# Single-residue replacements in a minibinder against an Amycolatopsis SH3 domain-containing protein

Target, an SH3 domain-containing protein from Amycolatopsis: MKVFKRLSTVGAIVALFSGFGGVAMASTESAESVEACPGGTYGTWCALTIAAVNVRAQPNSQSQRIVTLPNQSWFSLDCWTTGESIHGDNVWYSGTYTDYQNSVPVAIDGWVTGYYLATGHDPASPIGHC

Starting design, a minibinder of 65 residues: NLLELAEEFIKLAKTYPYGRQQEILQDIFEEMLEEALEKGETNIDPKELVKKVEEKYLDIMANPV

Backbone model:
């Protein structure tokens, strides 16, 4: 099949996805882009986690785990850099988690891979390079 | 058959509200479909393929870094 025009096969797949929500679905995403942080949360720009995800001391999975955020947690995004590639995404965000467990908000800083954040495209537009 | 595959995938993707989730699901779907076509499969069960796509997605989400 490779010789039988892999380009033609890929072209057919792309056409189907374009017609049924490939690029068009991504363009109608809306709620997954970086948003203004909710009130009571440290930072300016935030994204939600889409899984339980670790906040790391460095932009890689071998550095100290500072805390594990639950799914659907807000993480503020200060800046981005390239780090370890996670499923093909090498963008990591330096940012802050606001922890309210004891009725007093506590800022917890660290690095989170963009792969598990609802940032849309990484690096996310309003977030500058570190 | 490709149309039926796309319809089943879109049904799965609509159950996830975030574009990041849909993007990851689409990447998995494309990879699995390309693998099946390269193996010469001509009668791919849409519901079974899309079920495997979601299973892989959930495995990735259960093992974050």
């Amino acid at each position: 099949m490779k010789v039988f025009k892999r380009l033609s096969t890929v072209g057919a797949i792309v056409a189907l996805f374009s017609g049924f929500g490939g690029v068009a679905m991504a363009s109608t995403e809306s709620a997954e882009s970086v948003e203004a942080c909710p009130g009571g949360t440290y930072g300016t720009w935030c994204a939600l986690t889409i899984a339980a995800v670790n906040v790391r001391a460095q932009p890689n999975s071998q550095s100290q785990r500072i805390v594990t955020l639950p799914n659907q947690s807000w993480f503020s995004l200060d800046c981005w850099t390239t780090g370890e590639s996670i499923h093909g995404d090498n963008v990591w965000y330096s940012g802050t988690y606001t922890d309210y467990q004891n009725s007093v908000p506590v800022a917890i800083d660290g690095w989170v891979t963009g792969y598990y954040l609802a940032t849309g495209h990484d690096p996310a537009s309003p977030i500058g390079h570190c | 058959n490709l149309l039926e595959l796309a319809e089943e995938f879109i049904k799965l993707a609509k159950t996830y509200p975030y574009g990041r989730q849909q993007e990851i699901l689409q990447d998995i779907f494309e990879e699995m479909l390309e693998e099946a076509l390269e193996k010469g499969e001509t009668n791919i069960d849409p519901k079974e393929l899309v079920k495997k796509v979601e299973e892989k997605y959930l495995d990735i989400m259960a093992n974050p870094v």

The starting site consists mostly of target loops. The binder's second helix lies against target Ile50, Tyr115 and the stretch from Leu117 to Asp122. Its third helix and C-terminal tail meet a neighboring surface that includes target Ala51, Ala52, Ile86, His87 and Tyr116. All structures and binding effects described here are computed rather than measured.

Each variant makes one replacement in the best design so far, and only improvements are carried forward.

## 1. Threonine in place of Ile60

Binder Ile60, in helix 3, rests against target His87, Tyr115 and Tyr116, and its backbone hydrogen-bonds to Tyr116. The variant is inferior by the score. Threonine keeps the hydrogen bond but loses the packing against Tyr116, suggesting that a smaller, polar side chain covers this aromatic patch less well.

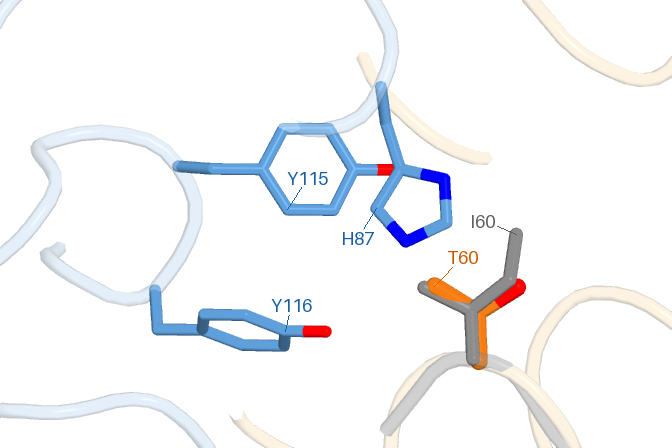
Threonine (orange) in place of binder Ile60 (gray), with target His87, Tyr115 and Tyr116 in blue. Each close-up shows one of several predicted models, with close polar atoms joined by dashes; the text goes by what most predictions agree on, which may be fewer bonds.

## 2. Alanine in place of Gln21

Binder Gln21, in helix 2, lies against target Ile50. By the score, alanine is far inferior. The complex cannot be modelled reliably, so the new contacts are unknown and lost coverage of Ile50 is only a possible cause.

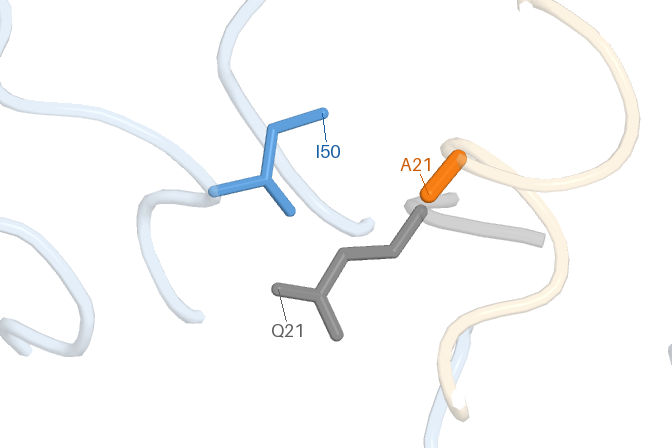
Alanine in place of binder Gln21, with target Ile50.

## 3. Arginine in place of Pro64

Binder Pro64, in the tail, touches target Ala52, Val53 and Tyr116. This replacement is inferior by the score. Arginine trades those contacts for a hydrogen bond from its backbone to target Asn54. The binder moves, gaining hydrogen bonds to target Glu32 but losing those to Gln72 and Gly120. A long, charged side chain probably suits the nonpolar patch poorly.

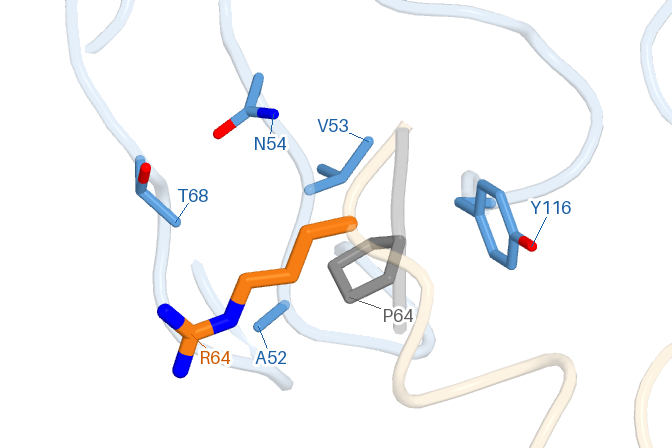
Arginine in place of binder Pro64, with target Ala52, Val53, Asn54 and Tyr116.

## 4. Histidine in place of Phe29

Binder Phe29, in helix 2, has no consistent contact with the target. The variant is comparable by the score and is not retained. Although the binder moves, histidine finds no lasting partner either, which may explain the indifference.

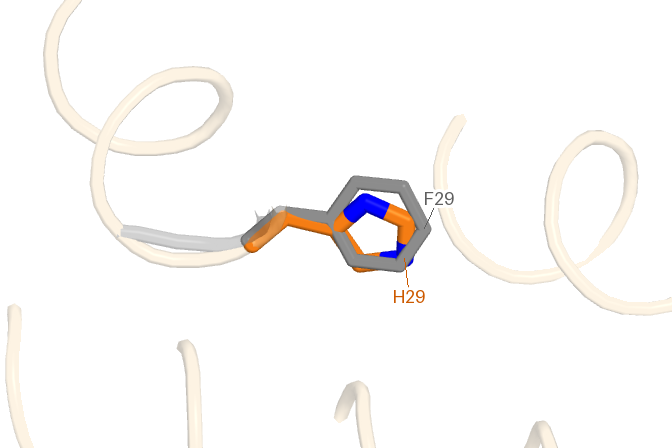
Histidine in place of binder Phe29, with the earlier binder superimposed on the new pose and no target residue near enough to draw.

## 5. Methionine in place of Glu23

Binder Glu23, in helix 2, only grazes target Gly120. Methionine is superior by the score and is carried forward. It makes no consistent target contact itself, while binder Ile10 gains contact with target Phe17 and binder Pro64 loses target Tyr116. These changes do not clearly explain the gain.

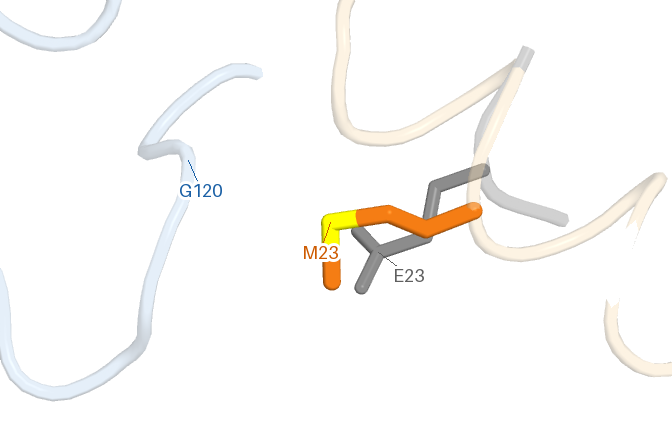
Methionine in place of binder Glu23, with target Gly120.

## 6. Valine in place of Pro64

Binder Pro64 now touches only target Ala52. The variant is superior by the score and becomes the best design so far. Valine reaches both Ala52 and Val53 as the binder repositions. Target Tyr116 gains a hydrogen bond to the backbone of binder Asn63 and contact with binder Val65, which leaves target Ser61. A compact nonpolar residue without proline's ring constraint may let the tail settle more closely.

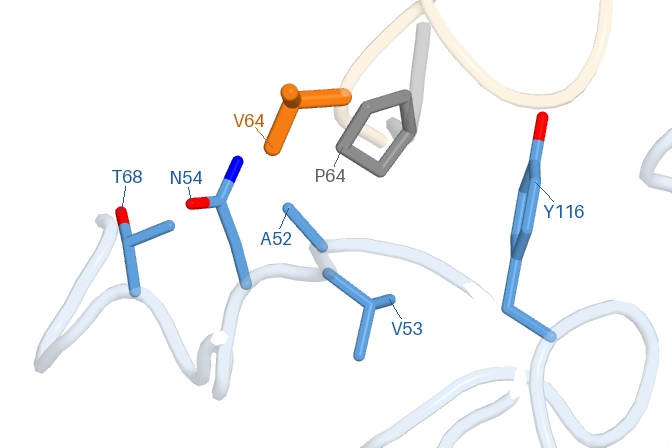
Valine in place of binder Pro64, with target Ala52, Val53, Asn54 and Tyr116.

## 7. Glutamine in place of Tyr18

Binder Tyr18, in the loop before helix 2, covers target Leu48, Ile50 and Ala118 and hydrogen-bonds to target Gln72. Glutamine proves inferior by the score. The binder shifts, and this position keeps only the Ile50 contact. Tyrosine probably fits because its ring spans the nonpolar surface while its hydroxyl can reach a polar partner.

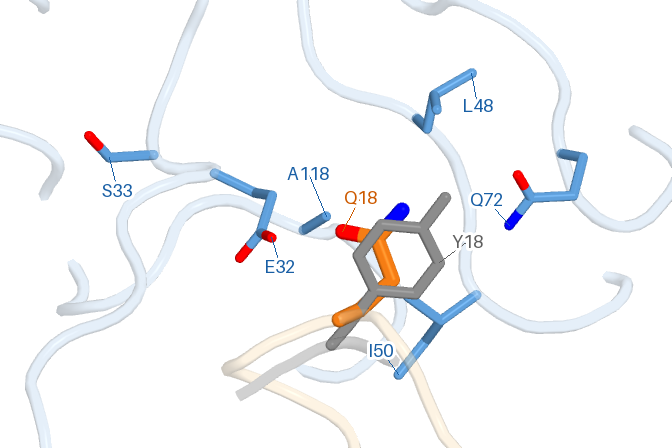
Glutamine in place of binder Tyr18, with target Leu48, Ile50, Gln72 and Ala118.

## 8. Leucine in place of Ile10

Binder Ile10, in helix 1, has no persistent target contact at this stage. The two designs are about level by the score, so isoleucine stays. Leucine reaches target Phe17 and Phe20, but this added nonpolar contact brings no evident advantage in predicted binding.

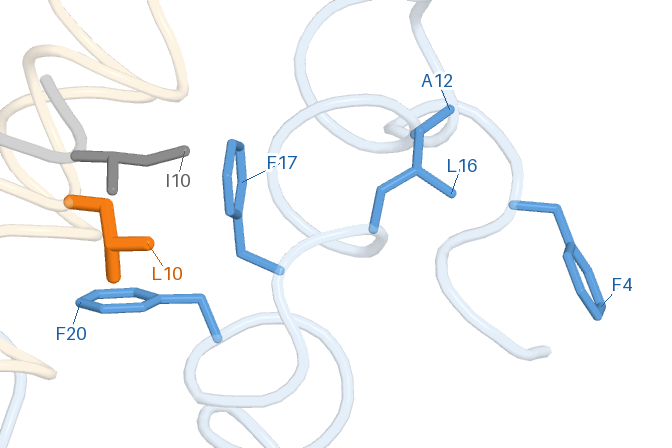
Leucine in place of binder Ile10, with target Leu16, Phe17 and Phe20.

## 9. Serine in place of Val65

Val65, the binder's C-terminal residue, sits against target Ile86 and Tyr116 and forms a backbone-to-backbone hydrogen bond with target Asn54. The serine variant is far inferior by the score. In the altered pose, serine retains Ile86 but leaves Tyr116, and its backbone bonds to target Arg56 instead of Asn54. Binder Val64 picks up contact with target Tyr116, while binder Asn63 loses its hydrogen bond there. Valine's nonpolar bulk likely helps hold the tail in register.

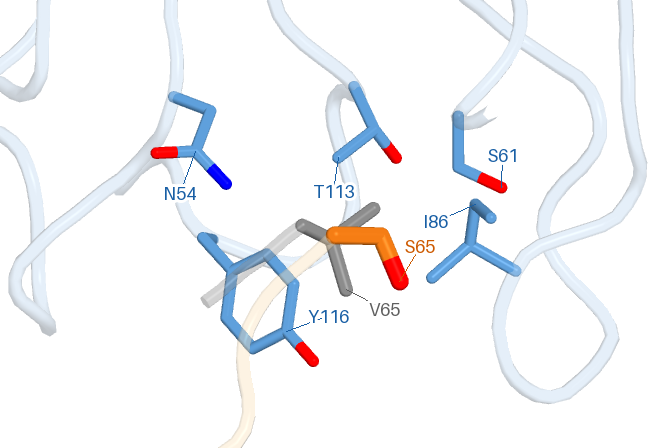
Serine in place of binder Val65, with target Asn54, Ile86 and Tyr116.

## 10. Glutamine in place of Met23

Binder Met23 lightly brushes target Gly120 and His121. By the score, the replacement is inferior. The binder moves, leaving glutamine in marginal contact with target Val23 and bringing binder Gln26 against target Val14. Since methionine outranks both glutamate and uncharged glutamine, nonpolar character may matter here, although the contacts offer little evidence.

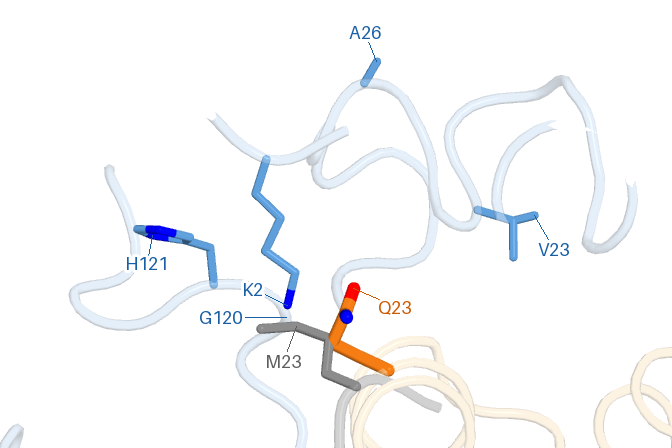
Glutamine in place of binder Met23, with target Val23, Gly120 and His121.

## 11. Serine in place of Gly19

Binder Gly19, at the start of helix 2, makes slight contact with target Glu29. Serine is roughly equivalent by the score and is not kept. With the binder repositioned, it skims target Ser30, Ala31, Ser33 and Gly120, probably too lightly to matter.

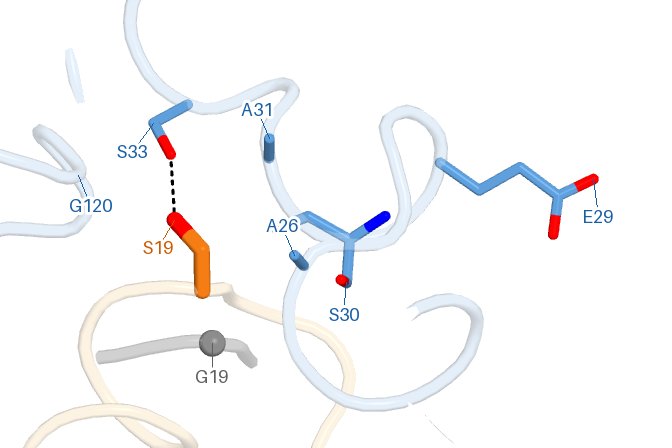
Serine in place of binder Gly19, with target Glu29, Ser30, Ala31, Ser33 and Gly120.

## 12. Leucine in place of Val65

Binder Val65 touches target Ile86 and Tyr116 and pairs with the backbone of target Asn54. Leucine is far inferior by the score. Both packing contacts survive, and binder Met61 gains target Tyr115, but the pose changes and the Asn54 hydrogen bond disappears. Serine loses the same bond, suggesting that it depends on valine's size and shape rather than on hydrophobicity alone.

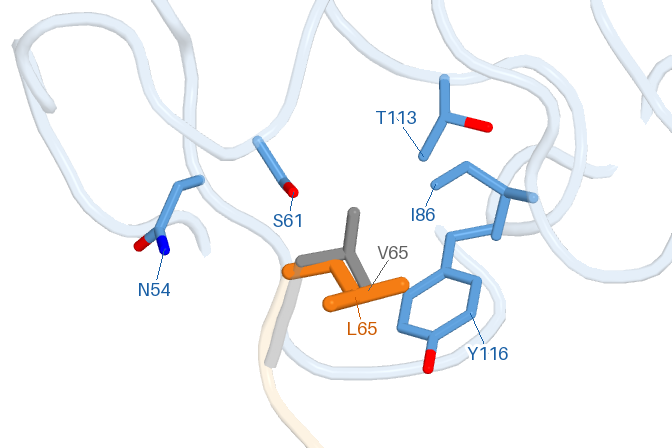
Leucine in place of binder Val65, with target Asn54, Ile86 and Tyr116.

## 13. Leucine in place of Ala6

Binder Ala6, in helix 1, just reaches target Ile13. The variant is comparable by the score, and alanine remains. Leucine lies against target Val14 and Phe17. As at binder position 10, extra contact between helix 1 and this hydrophobic target helix appears to add little.

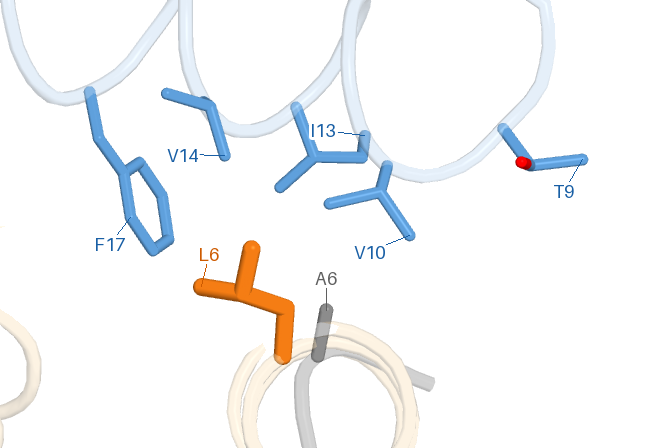
Leucine in place of binder Ala6, with target Ile13, Val14 and Phe17.

## 14. Leucine in place of Ile60

Binder Ile60 now contacts target His87 and Tyr115, with its backbone still bonded to target Tyr116. The result is inferior by the score. Leucine keeps His87 and the hydrogen bond but loses Tyr115. The binder moves, bringing its Phe9 against target Phe17 and its Phe29 against target Ile13. Threonine and leucine each give up packing against a tyrosine, so both the bulk and the branching of isoleucine probably matter.

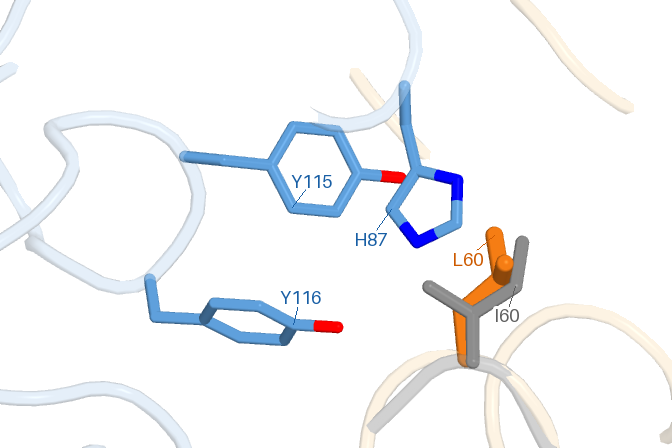
Leucine in place of binder Ile60, with target His87, Tyr115 and Tyr116.

## 15. Lysine in place of Arg20

Binder Arg20, in helix 2, touches target Ile50, forms salt bridges with target Asp89 and Asp122, and hydrogen-bonds to the backbone of target Gly120. Lysine is superior by the score and is carried forward. It keeps Ile50 and Asp122, exchanging the other partners for hydrogen bonds to target Thr119 and the backbones of target Gly114 and Leu117. Its compact ammonium group may fit this cluster of oxygen atoms better than arginine's broad, flat end. A change in pose may also contribute, as binder Glu30, Leu33 and Met61 gain target Val14, Ile13 and Tyr115, respectively.

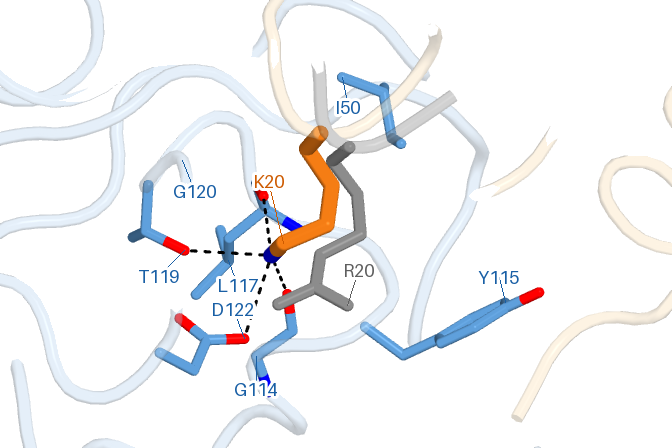
Lysine in place of binder Arg20, with target Ile50, Gly114, Leu117, Thr119, Gly120 and Asp122.

## 16. Phenylalanine in place of Ile24

Binder Ile24, in helix 2, rests against target Tyr115. By the score, this variant is far inferior. Phenylalanine still touches Tyr115, but binder Met23 loses target Gly120 and His121, and binder Glu30 loses target Val14. The bulky ring may keep the rest of the helix from seating closely.

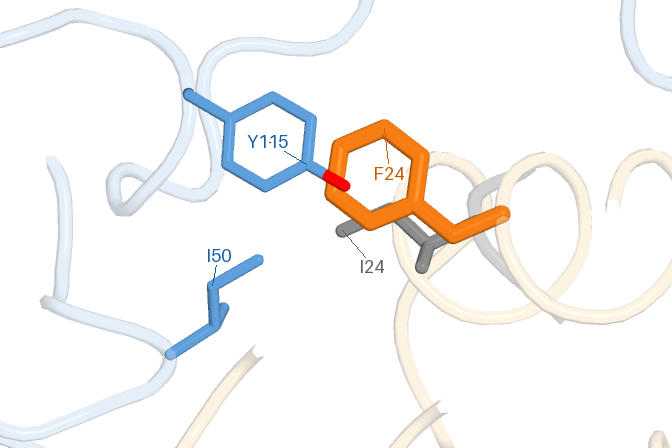
Phenylalanine in place of binder Ile24, with target Ile50 and Tyr115.

## The best design and what the predictions favor

The best design overall carries lysine in place of Arg20, methionine in place of Glu23 and valine in place of Pro64. It is far superior to the starting design by the score, and its interface is predicted with confidence.

Final sequence: NLLELAEEFIKLAKTYPYGKQQMILQDIFEEMLEEALEKGETNIDPKELVKKVEEKYLDIMANVV

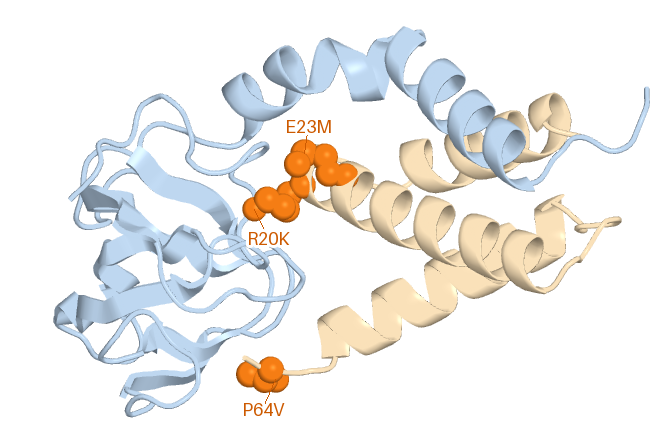
The final complex, with the target in pale blue, the binder in pale orange and its changed side chains, Lys20, Met23 and Val64, as orange spheres.

The predictions favor a binder anchored in two regions. In the first, binder Lys20 places a compact positive charge among target backbone oxygens, Thr119 and Asp122. Around it, the preferred binder residues are aromatic Tyr18 over target Leu48, Ile50 and Ala118, Gln21 against target Ile50, nonpolar Met23 beside target Gly120 and His121, and moderately sized Ile24 against target Tyr115.

In the second, the predictions favor beta-branched nonpolar side chains: binder Ile60 against target His87 and Tyr115, binder Val64 against target Ala52 and Val53, and binder Val65 against target Ile86 and Tyr116. These accompany hydrogen bonds from the tail's backbone to target Asn54 and Tyr116. Binder Met61 also sits in this interface, but no variant tests it.

For predicted binding, the changes most worth avoiding in the binder are alanine at 21, phenylalanine at 24, and serine or leucine at 65. Glutamine at 18 or 23, threonine or leucine at 60, and arginine at 64 are also disfavored. Added nonpolar contact from helix 1 makes little difference, whereas side-chain shape matters in the two anchoring regions, even between chemically similar residues.